Binder variants against a PemK-like protein

Target, PemK-like protein: MKGKIILLPFPFTDLTSTKRRPALVLLERPHDVVVAFISSKITKSKELYQILIDKSDTDFPTTGLKISSSIYLDKIATINKNLITGELCQITKALKRKINKRIKKIYHL

Starting binder: NHYSKRNLRKIKQFEKNLKIMEKKAKKDPKNKRDVKKYKRYLKEFKKAAKKGDEKGIRRWSSLLAIFYNEVLI

Predicted complex (target, then binder):
């Protein structure tokens, strides 16, 4: 599952909603995944902790996302696999390299 | 039933997160409904932890994490 964009329940909806939230799998464990959350809520400034997936990117159609979104590399959680409701894509090698470079910069101790 | 040491540590962290969410809700009324839902999920986590319901513990802790990160975005 590492490097996949998965779908999780969206917790703010009423009981009848099936709204779902994308997240990038950073790490897989036997019963859990560690994810970075993805949101179409984008600041205009590029922050160190965000990776923009822009509609104009040539590989955007491969993501399965509908609109430009940011991967929030500082919004990390361990999520039980039974909450995964779907899968959008495996990210491209180009996107993996961009993310890995940023992760190395962010989490340098 | 008393909580396990691990579950007490989780509850402490969830309550710390709740205070951060409450502070944000003072500035933006849209977040007050989210805070109310987070409190409900935390109550359900505590119930599952008291019963030793391991599936419930994992499910509620994951939902609380999704909730908290959504508010921070």
């Amino acid at each position: 599952m590492k490097g996949k964009i998965i779908l999780l329940p969206f917790p703010f909806t009423d009981l009848t909603s099936t709204k779902r939230r994308p997240a990038l799998v950073l790490l897989e464990r036997p019963h859990d995944v560690v994810v970075a959350f993805i949101s179409s809520k984008i600041t205009k400034s590029k922050e160190l902790y965000q990776i923009l997936i822009d509609k104009s990117d040539t590989d955007f159609p491969t993501t399965g996302l509908k609109i430009s979104s940011s991967i929030y590399l500082d919004k990390i959680a361990t999520i039980n696999k039974n909450l995964i409701t779907g899968e959008l894509c495996q990210i491209t090698k180009a996107l993996k390299r961009k993310i890995n470079k940023r992760i190395k910069k962010i989490y340098h101790l | 039933n008393h909580y396990s040491k691990r579950n007490l540590r989780k509850i402490k962290q969830f309550e710390k997160n709740l205070k951060i969410m409450e502070k944000k809700a003072k500035k933006d009324p849209k977040n007050k409904r989210d805070v109310k839902k987070y409190k409900r999920y935390l109550k359900e986590f505590k119930k599952a932890a008291k019963k030793g319901d391991e599936k419930g513990i994992r499910r509620w802790s994951s939902l609380l994490a999704i909730f908290y990160n959504e508010v921070l975005i």

All structures and binding effects here are computed predictions, not experimental measurements.

Round 1. Following K37H, the binder is predicted to bind about as strongly as before. On binder helix 2, Lys37 lies against target Phe12 and hydrogen-bonds to the backbone of target Phe12 and Thr13. Histidine touches both residues without those bonds, which suggests that they add little here. The starting design remains the parent, the running best on which each new variant is built.

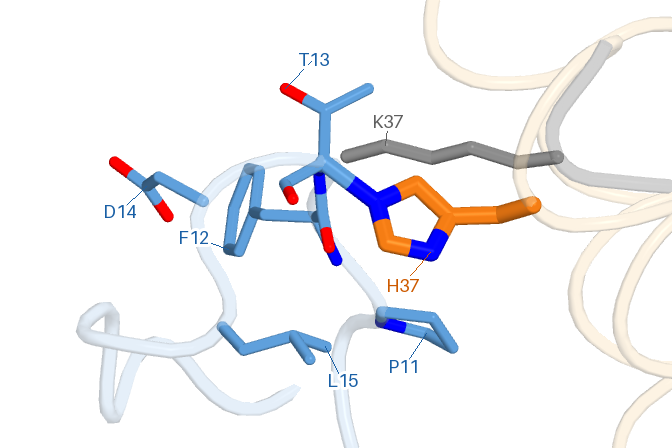
K37H beside target Pro11, Phe12 and Thr13, with the old side chain in gray, the new one in orange and target residues in blue. These views use one predicted model apiece and draw its polar contacts as dashes; the text counts only contacts that most of the models share.

Round 2. Taken as a pair, S62Y/I73Q appears to disfavor binding in the model. In the parent, Ser62 on helix 3 meets target Ile79 and hydrogen-bonds to the backbone of target Asn80, while the terminal Ile73 rests on target Ser39, Lys41 and Tyr72. The variant cannot be placed reliably, so its contacts are unknown. Tyrosine may be too bulky, or glutamine too polar. The parent stays.

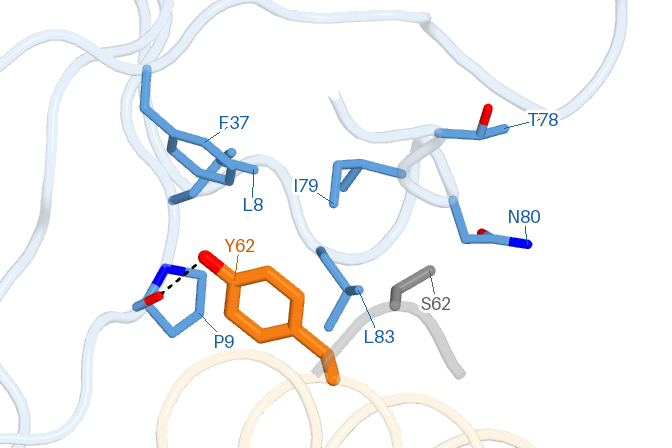
The S62Y edit, with target Phe37, Ile79, Asn80 and Leu83.

Round 3. Variant D34I/R59I has a far higher predicted affinity than the parent. On helix 2, Asp34 touches only target Phe12, whereas Ile34 also reaches target Pro11. On helix 3, Ile59 keeps the arginine's contact with target Leu83 and adds target Asn80. Both edits replace a charge with a hydrophobic side chain beside nonpolar target residues, a plausible source of the gain, though their shares cannot be separated. Both are carried forward.

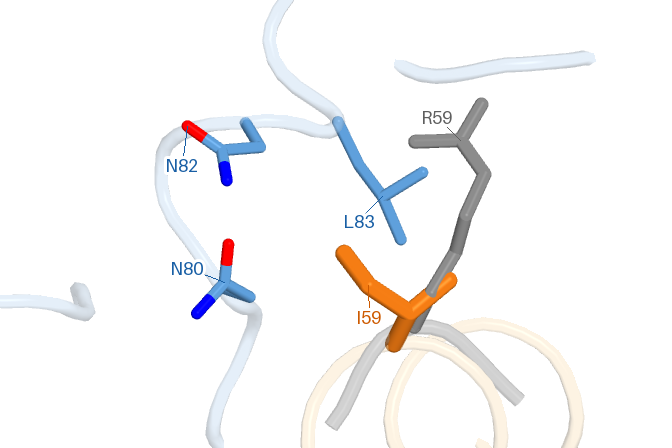
The R59I edit, with target Asn80, Asn82 and Leu83.

Round 4. The computed verdict on L72Y is strongly detrimental. Leu72, at the end of binder helix 3, only grazes target Lys75, and tyrosine lies against it more fully. The contacts do not explain the loss, although a rigid aromatic ring may fit this spot poorly. The edit is dropped.

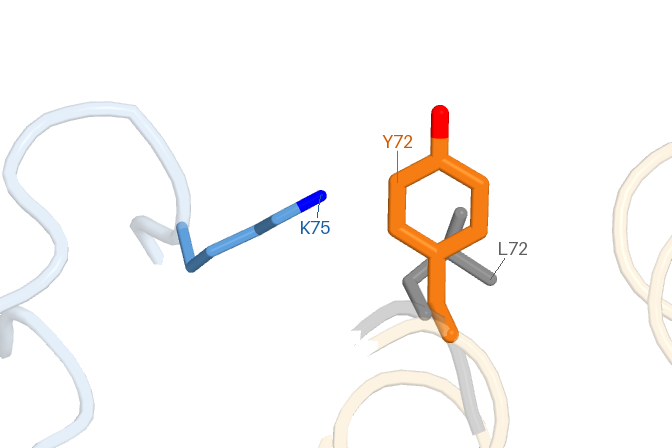
L72Y next to target Lys75.

Round 5. Following K37M/L72M, the binder is expected to bind more strongly. Binder Lys37, by now only brushing target Pro11, gives way to a methionine with no persistent target contact. Met72 settles against target Lys75, which leucine hardly reaches. A flexible chain may suit the hydrocarbon stem of that lysine, and removing a positive charge near a lysine-rich target may also help. Neither edit is tested alone, and both enter the parent.

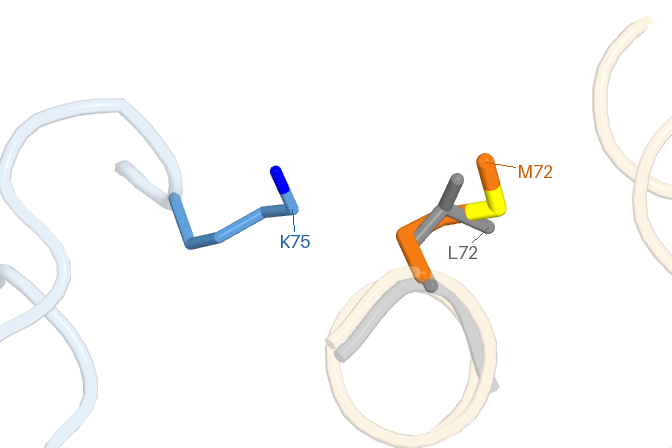
L72M next to target Lys75.

Round 6. Taken together, R58Y/A65L appears to disfavor modelled binding by a wide margin. On helix 3, Tyr58 retains the arginine's contact with target Asn80 and gains a hydrogen bond to target Asp32. Ala65 sits at the fringe of target Phe37, Ala77 and Ile79, while Leu65 presses on Ala77. The added bulk may keep the helix from seating well, but the contacts show no clear cause. Neither edit is kept.

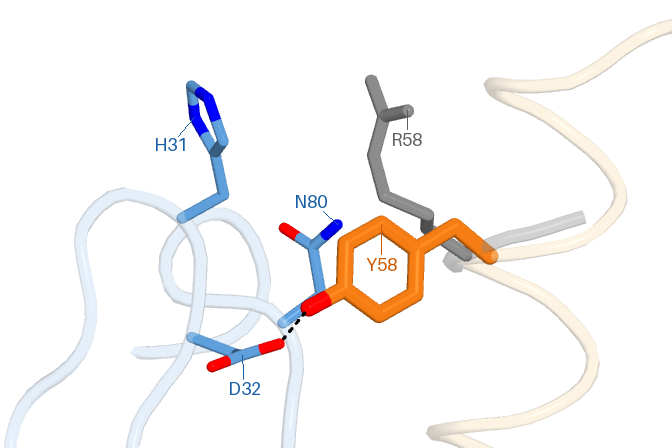
R58Y with target His31, Asp32 and Asn80.

Round 7. For variant N69Y/M72H, predicted affinity is lower than the parent's. Asn69 on helix 3 touches target Phe37; tyrosine extends to target Lys75 and Ala77 and hydrogen-bonds to the backbone of target Ile76. His72 stays on target Lys75, but binder Ile73 loses its packing against target Lys41. A ring at position 72 may again be the cost, as with L72Y, though the pairing leaves that open. The parent is unchanged.

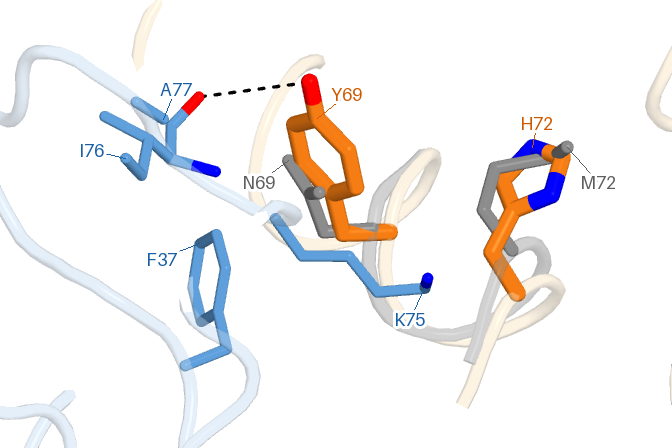
N69Y/M72H with target Phe37, Lys75, Ile76 and Ala77.

Round 8. F67A is judged beneficial in the prediction. Phe67 on helix 3 leans on target Pro11, which alanine scarcely reaches, and binder Asn69 picks up a contact with target Lys75. One reading is that a large ring crowds the target loop around Pro11, so that trimming it lets the rest of the helix sit better. Ala67 joins the parent.

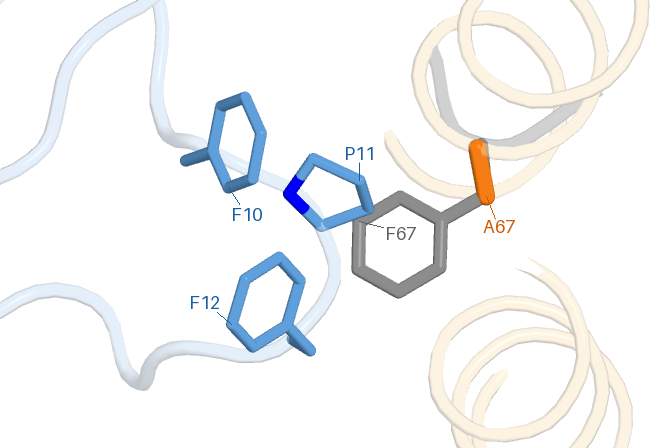
F67A beside target Phe10, Pro11 and Phe12.

Round 9. Following N69P, the binder is predicted to bind far more weakly. Proline keeps the asparagine's contact with target Phe37 but not with target Lys75. Further along, binder Met72 also leaves that lysine, and binder Ile73 loses its backbone hydrogen bond to target Lys41. Proline lacks the amide hydrogen that a helix relies on, so it probably distorts the last turn of helix 3 and displaces the tail. Asn69 stays.

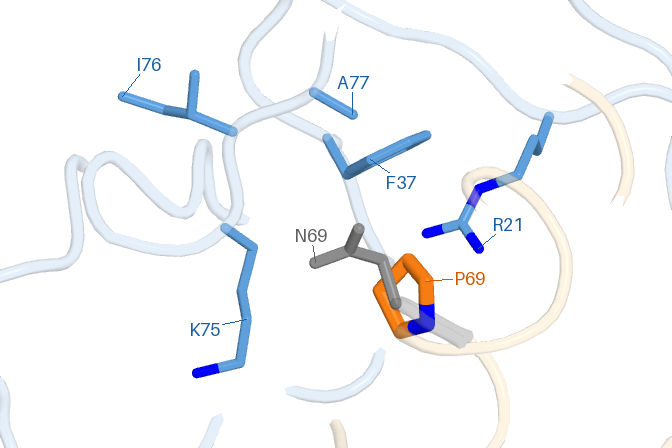
N69P with target Arg21, Phe37 and Lys75.

Round 10. Taken on its own, R58L appears to disfavor binding in the model. Arginine and leucine both make only glancing contact with target Asn80, and elsewhere binder Asn69 slips off target Lys75. The local contacts offer no explanation, but hydrophobicity alone does not seem to help at this position. The parent stands.

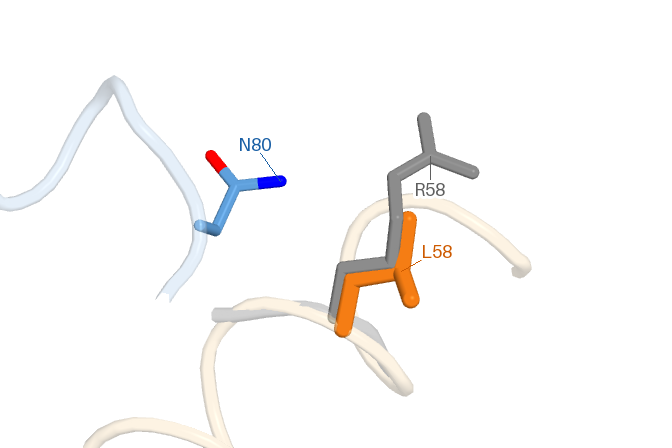
R58L next to target Asn80.

Round 11. Variant Y41G/I66S has a much lower computed affinity than the parent. Ile66 on helix 3 fills a hydrophobic patch of target Leu8, Pro9, Phe37 and Ile79, of which serine reaches only Phe37. Binder Tyr41 just skims target Pro11, and glycine makes no lasting contact; binder Ile34 also loses that proline. Emptying the patch is a likely cause, although glycine may loosen helix 2 as well. Both edits are discarded.

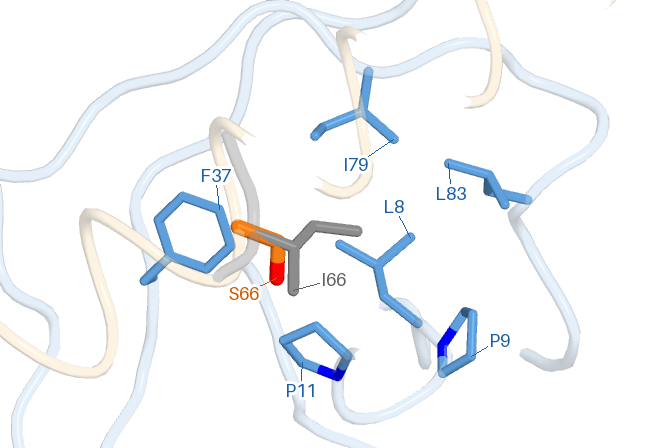
I66S among target Leu8, Pro9, Phe37 and Ile79.

Round 12. The predicted effect of M37I/N69F is inconsequential. Binder Met37, which in the current parent touches target Phe12, becomes an isoleucine that also meets target Pro11. Phe69 keeps target Phe37 and Lys75 and adds Ala77. Meanwhile binder Met72 loses target Lys75, and binder Ile73 loses target Ser39. The gains and losses may cancel, and the parent is retained.

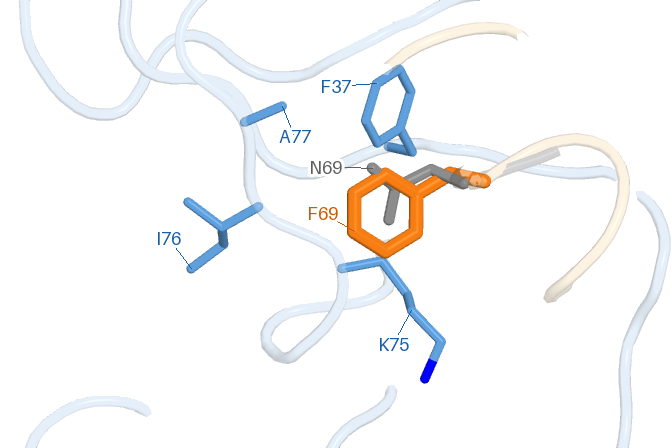
N69F with target Phe37, Lys75 and Ala77.

Round 13. Following L63W/A67W, modelled binding is far weaker. Leu63 on helix 3 contacts target Leu83, and tryptophan spreads from there to target Pro9 and Pro11. Trp67 bears on the same Pro11 that alanine leaves almost free, while binder Ile34 and Glu70 both lose it. The large rings probably crowd their neighbors off this loop, consistent with the benefit of shrinking position 67. Neither is carried forward.

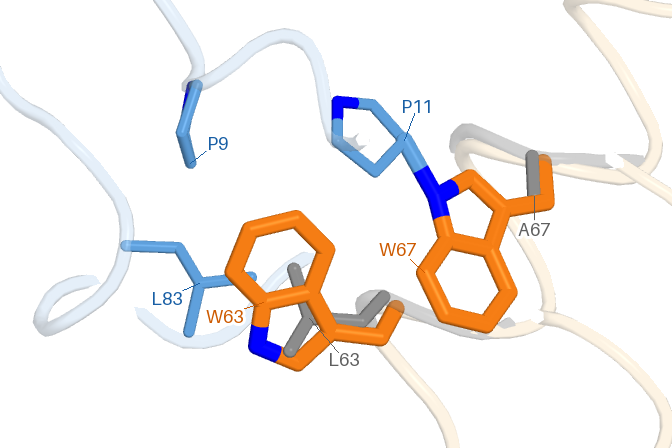
L63W/A67W with target Pro9, Pro11 and Leu83.

Round 14. Taken on its own, E70W appears binding-neutral in the prediction. Glu70 on helix 3 lies against target Phe10 and Pro11 and forms a salt bridge with target Arg21. Tryptophan gives up the charge pair but touches the same residues, plus target Phe37, Ile38 and Ser39. Broader packing seems to repay the lost salt bridge and no more. The parent keeps Glu70.

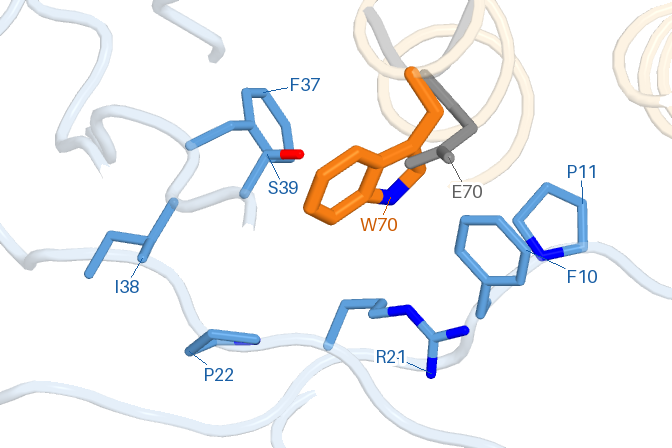
E70W among target Phe10, Pro11, Arg21, Phe37, Ile38 and Ser39.

Round 15. For variant S62D/L63S, expected affinity falls far below the parent's. No dependable bound arrangement emerges to compare with the parent, where Ser62 engages target Ile79 and the Asn80 backbone, and Leu63 covers target Leu83. Aspartate may put a charge in a snug, partly nonpolar site, and serine would offer little hydrophobic surface at position 63. Either could account for the loss, and both are dropped.

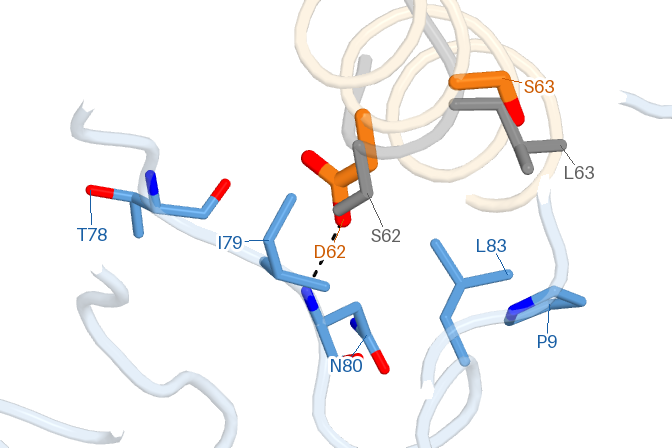
S62D/L63S with target Ile79, Asn80 and Leu83.

Round 16. M37I/N69A comes out as inconsequential for computed binding. Ile37 reaches target Pro11 and Thr13 in addition to the methionine's Phe12, and binder Arg33 also meets target Thr13. Ala69 holds on to target Phe37, but both it and binder Met72 lose target Lys75. Alongside Ile37, then, alanine and phenylalanine fare alike at position 69, suggesting that size matters little there. The parent does not change.

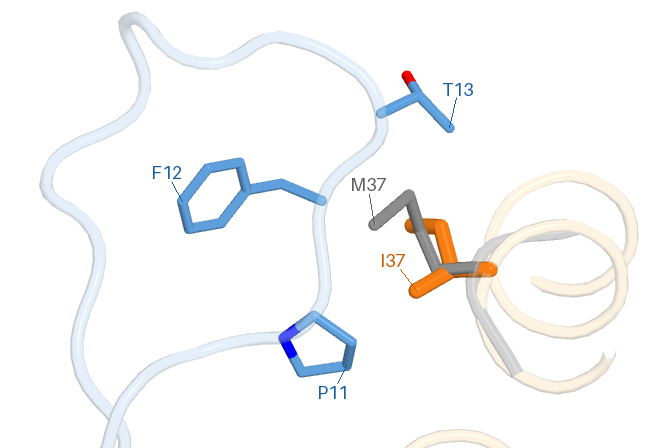
M37I beside target Pro11, Phe12 and Thr13.

Round 17. Following R58P, the binder is predicted to bind more strongly. Proline rests against target Asn80, which arginine and leucine only brush. Its compact ring may fit this spot more closely, and its place early in helix 3 may make the backbone restriction easier to accommodate than at position 69. Pro58 enters the parent.

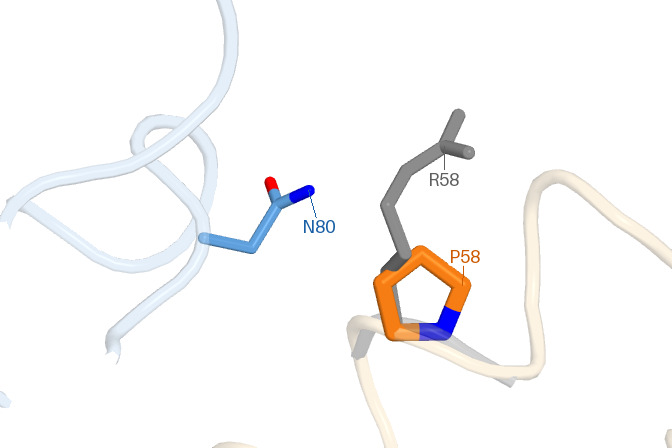
R58P next to target Asn80.

Round 18. Taken jointly, P58Q/I73Q appears to disfavor modelled binding. Gln58 trades the proline's packing on target Asn80 for a hydrogen bond. Binder Ile73 spans target Ser39, Lys41, Tyr72 and Lys75, with a backbone hydrogen bond to Lys41, whereas Gln73 touches and hydrogen-bonds to Ser39 alone. Binder Met72 loses target Lys75, and binder Lys30 meets target Phe10 but nears the like charge of target Lys19. The new hydrogen bonds apparently do not make up for the lost packing, and the parent stays.

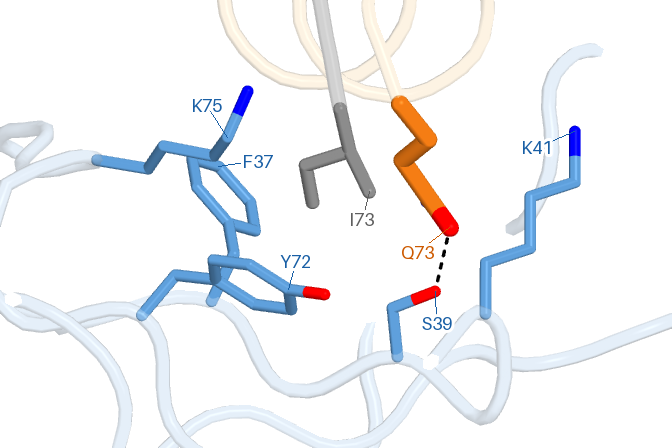
I73Q with target Ser39, Lys41, Tyr72 and Lys75.

The best design overall is the round 17 variant, which carries D34I/K37M/R58P/R59I/F67A/L72M and is predicted to bind far better than the start.

Final binder: NHYSKRNLRKIKQFEKNLKIMEKKAKKDPKNKRIVKMYKRYLKEFKKAAKKGDEKGIPIWSSLLAIAYNEVMI

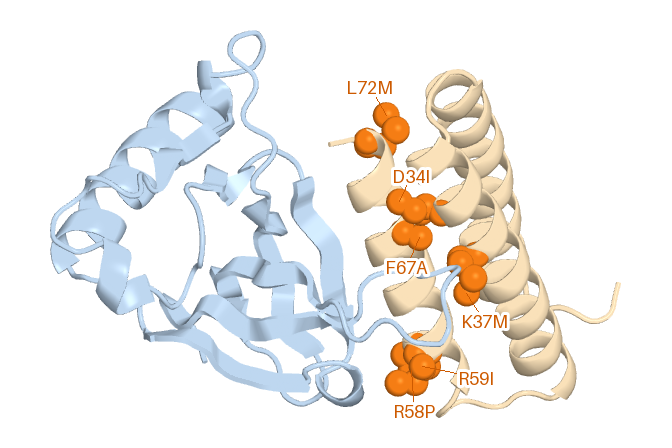
The whole final complex, with the target in pale blue, the binder in pale orange and the side chains that differ from the start as orange spheres.

Against this target, the predictions favor a helix of mostly medium-sized hydrophobic side chains, with Ile66 on target Leu8, Phe37 and Ile79, and Ile59 and Leu63 on target Leu83. Binder Ile34 and Met37 extend this nonpolar face to the target loop from Pro11 to Thr13, although position 37 seems tolerant. At the binder's end, the favored combination is a flexible Met72 along target Lys75 and an aliphatic Ile73 reaching target Ser39, Lys41 and Tyr72.

The predictions also favor compact binder residues where space appears limited: Ala67 beside target Pro11, Pro58 on target Asn80, and Ser62 bonded to that asparagine's backbone. Binder position 70 accepts either a glutamate paired with target Arg21 or a broadly packed tryptophan.

Single edits argue against phenylalanine at binder position 67, tyrosine at 72, leucine at 58 and proline at 69. Paired edits caution, less directly, against bulk at 62, 63 and 65, charge at 62, and polar side chains at 63, 66 and 73. Fit appears to matter more than reach, since several variants with wider contacts at the edited position are predicted to bind no better, or worse.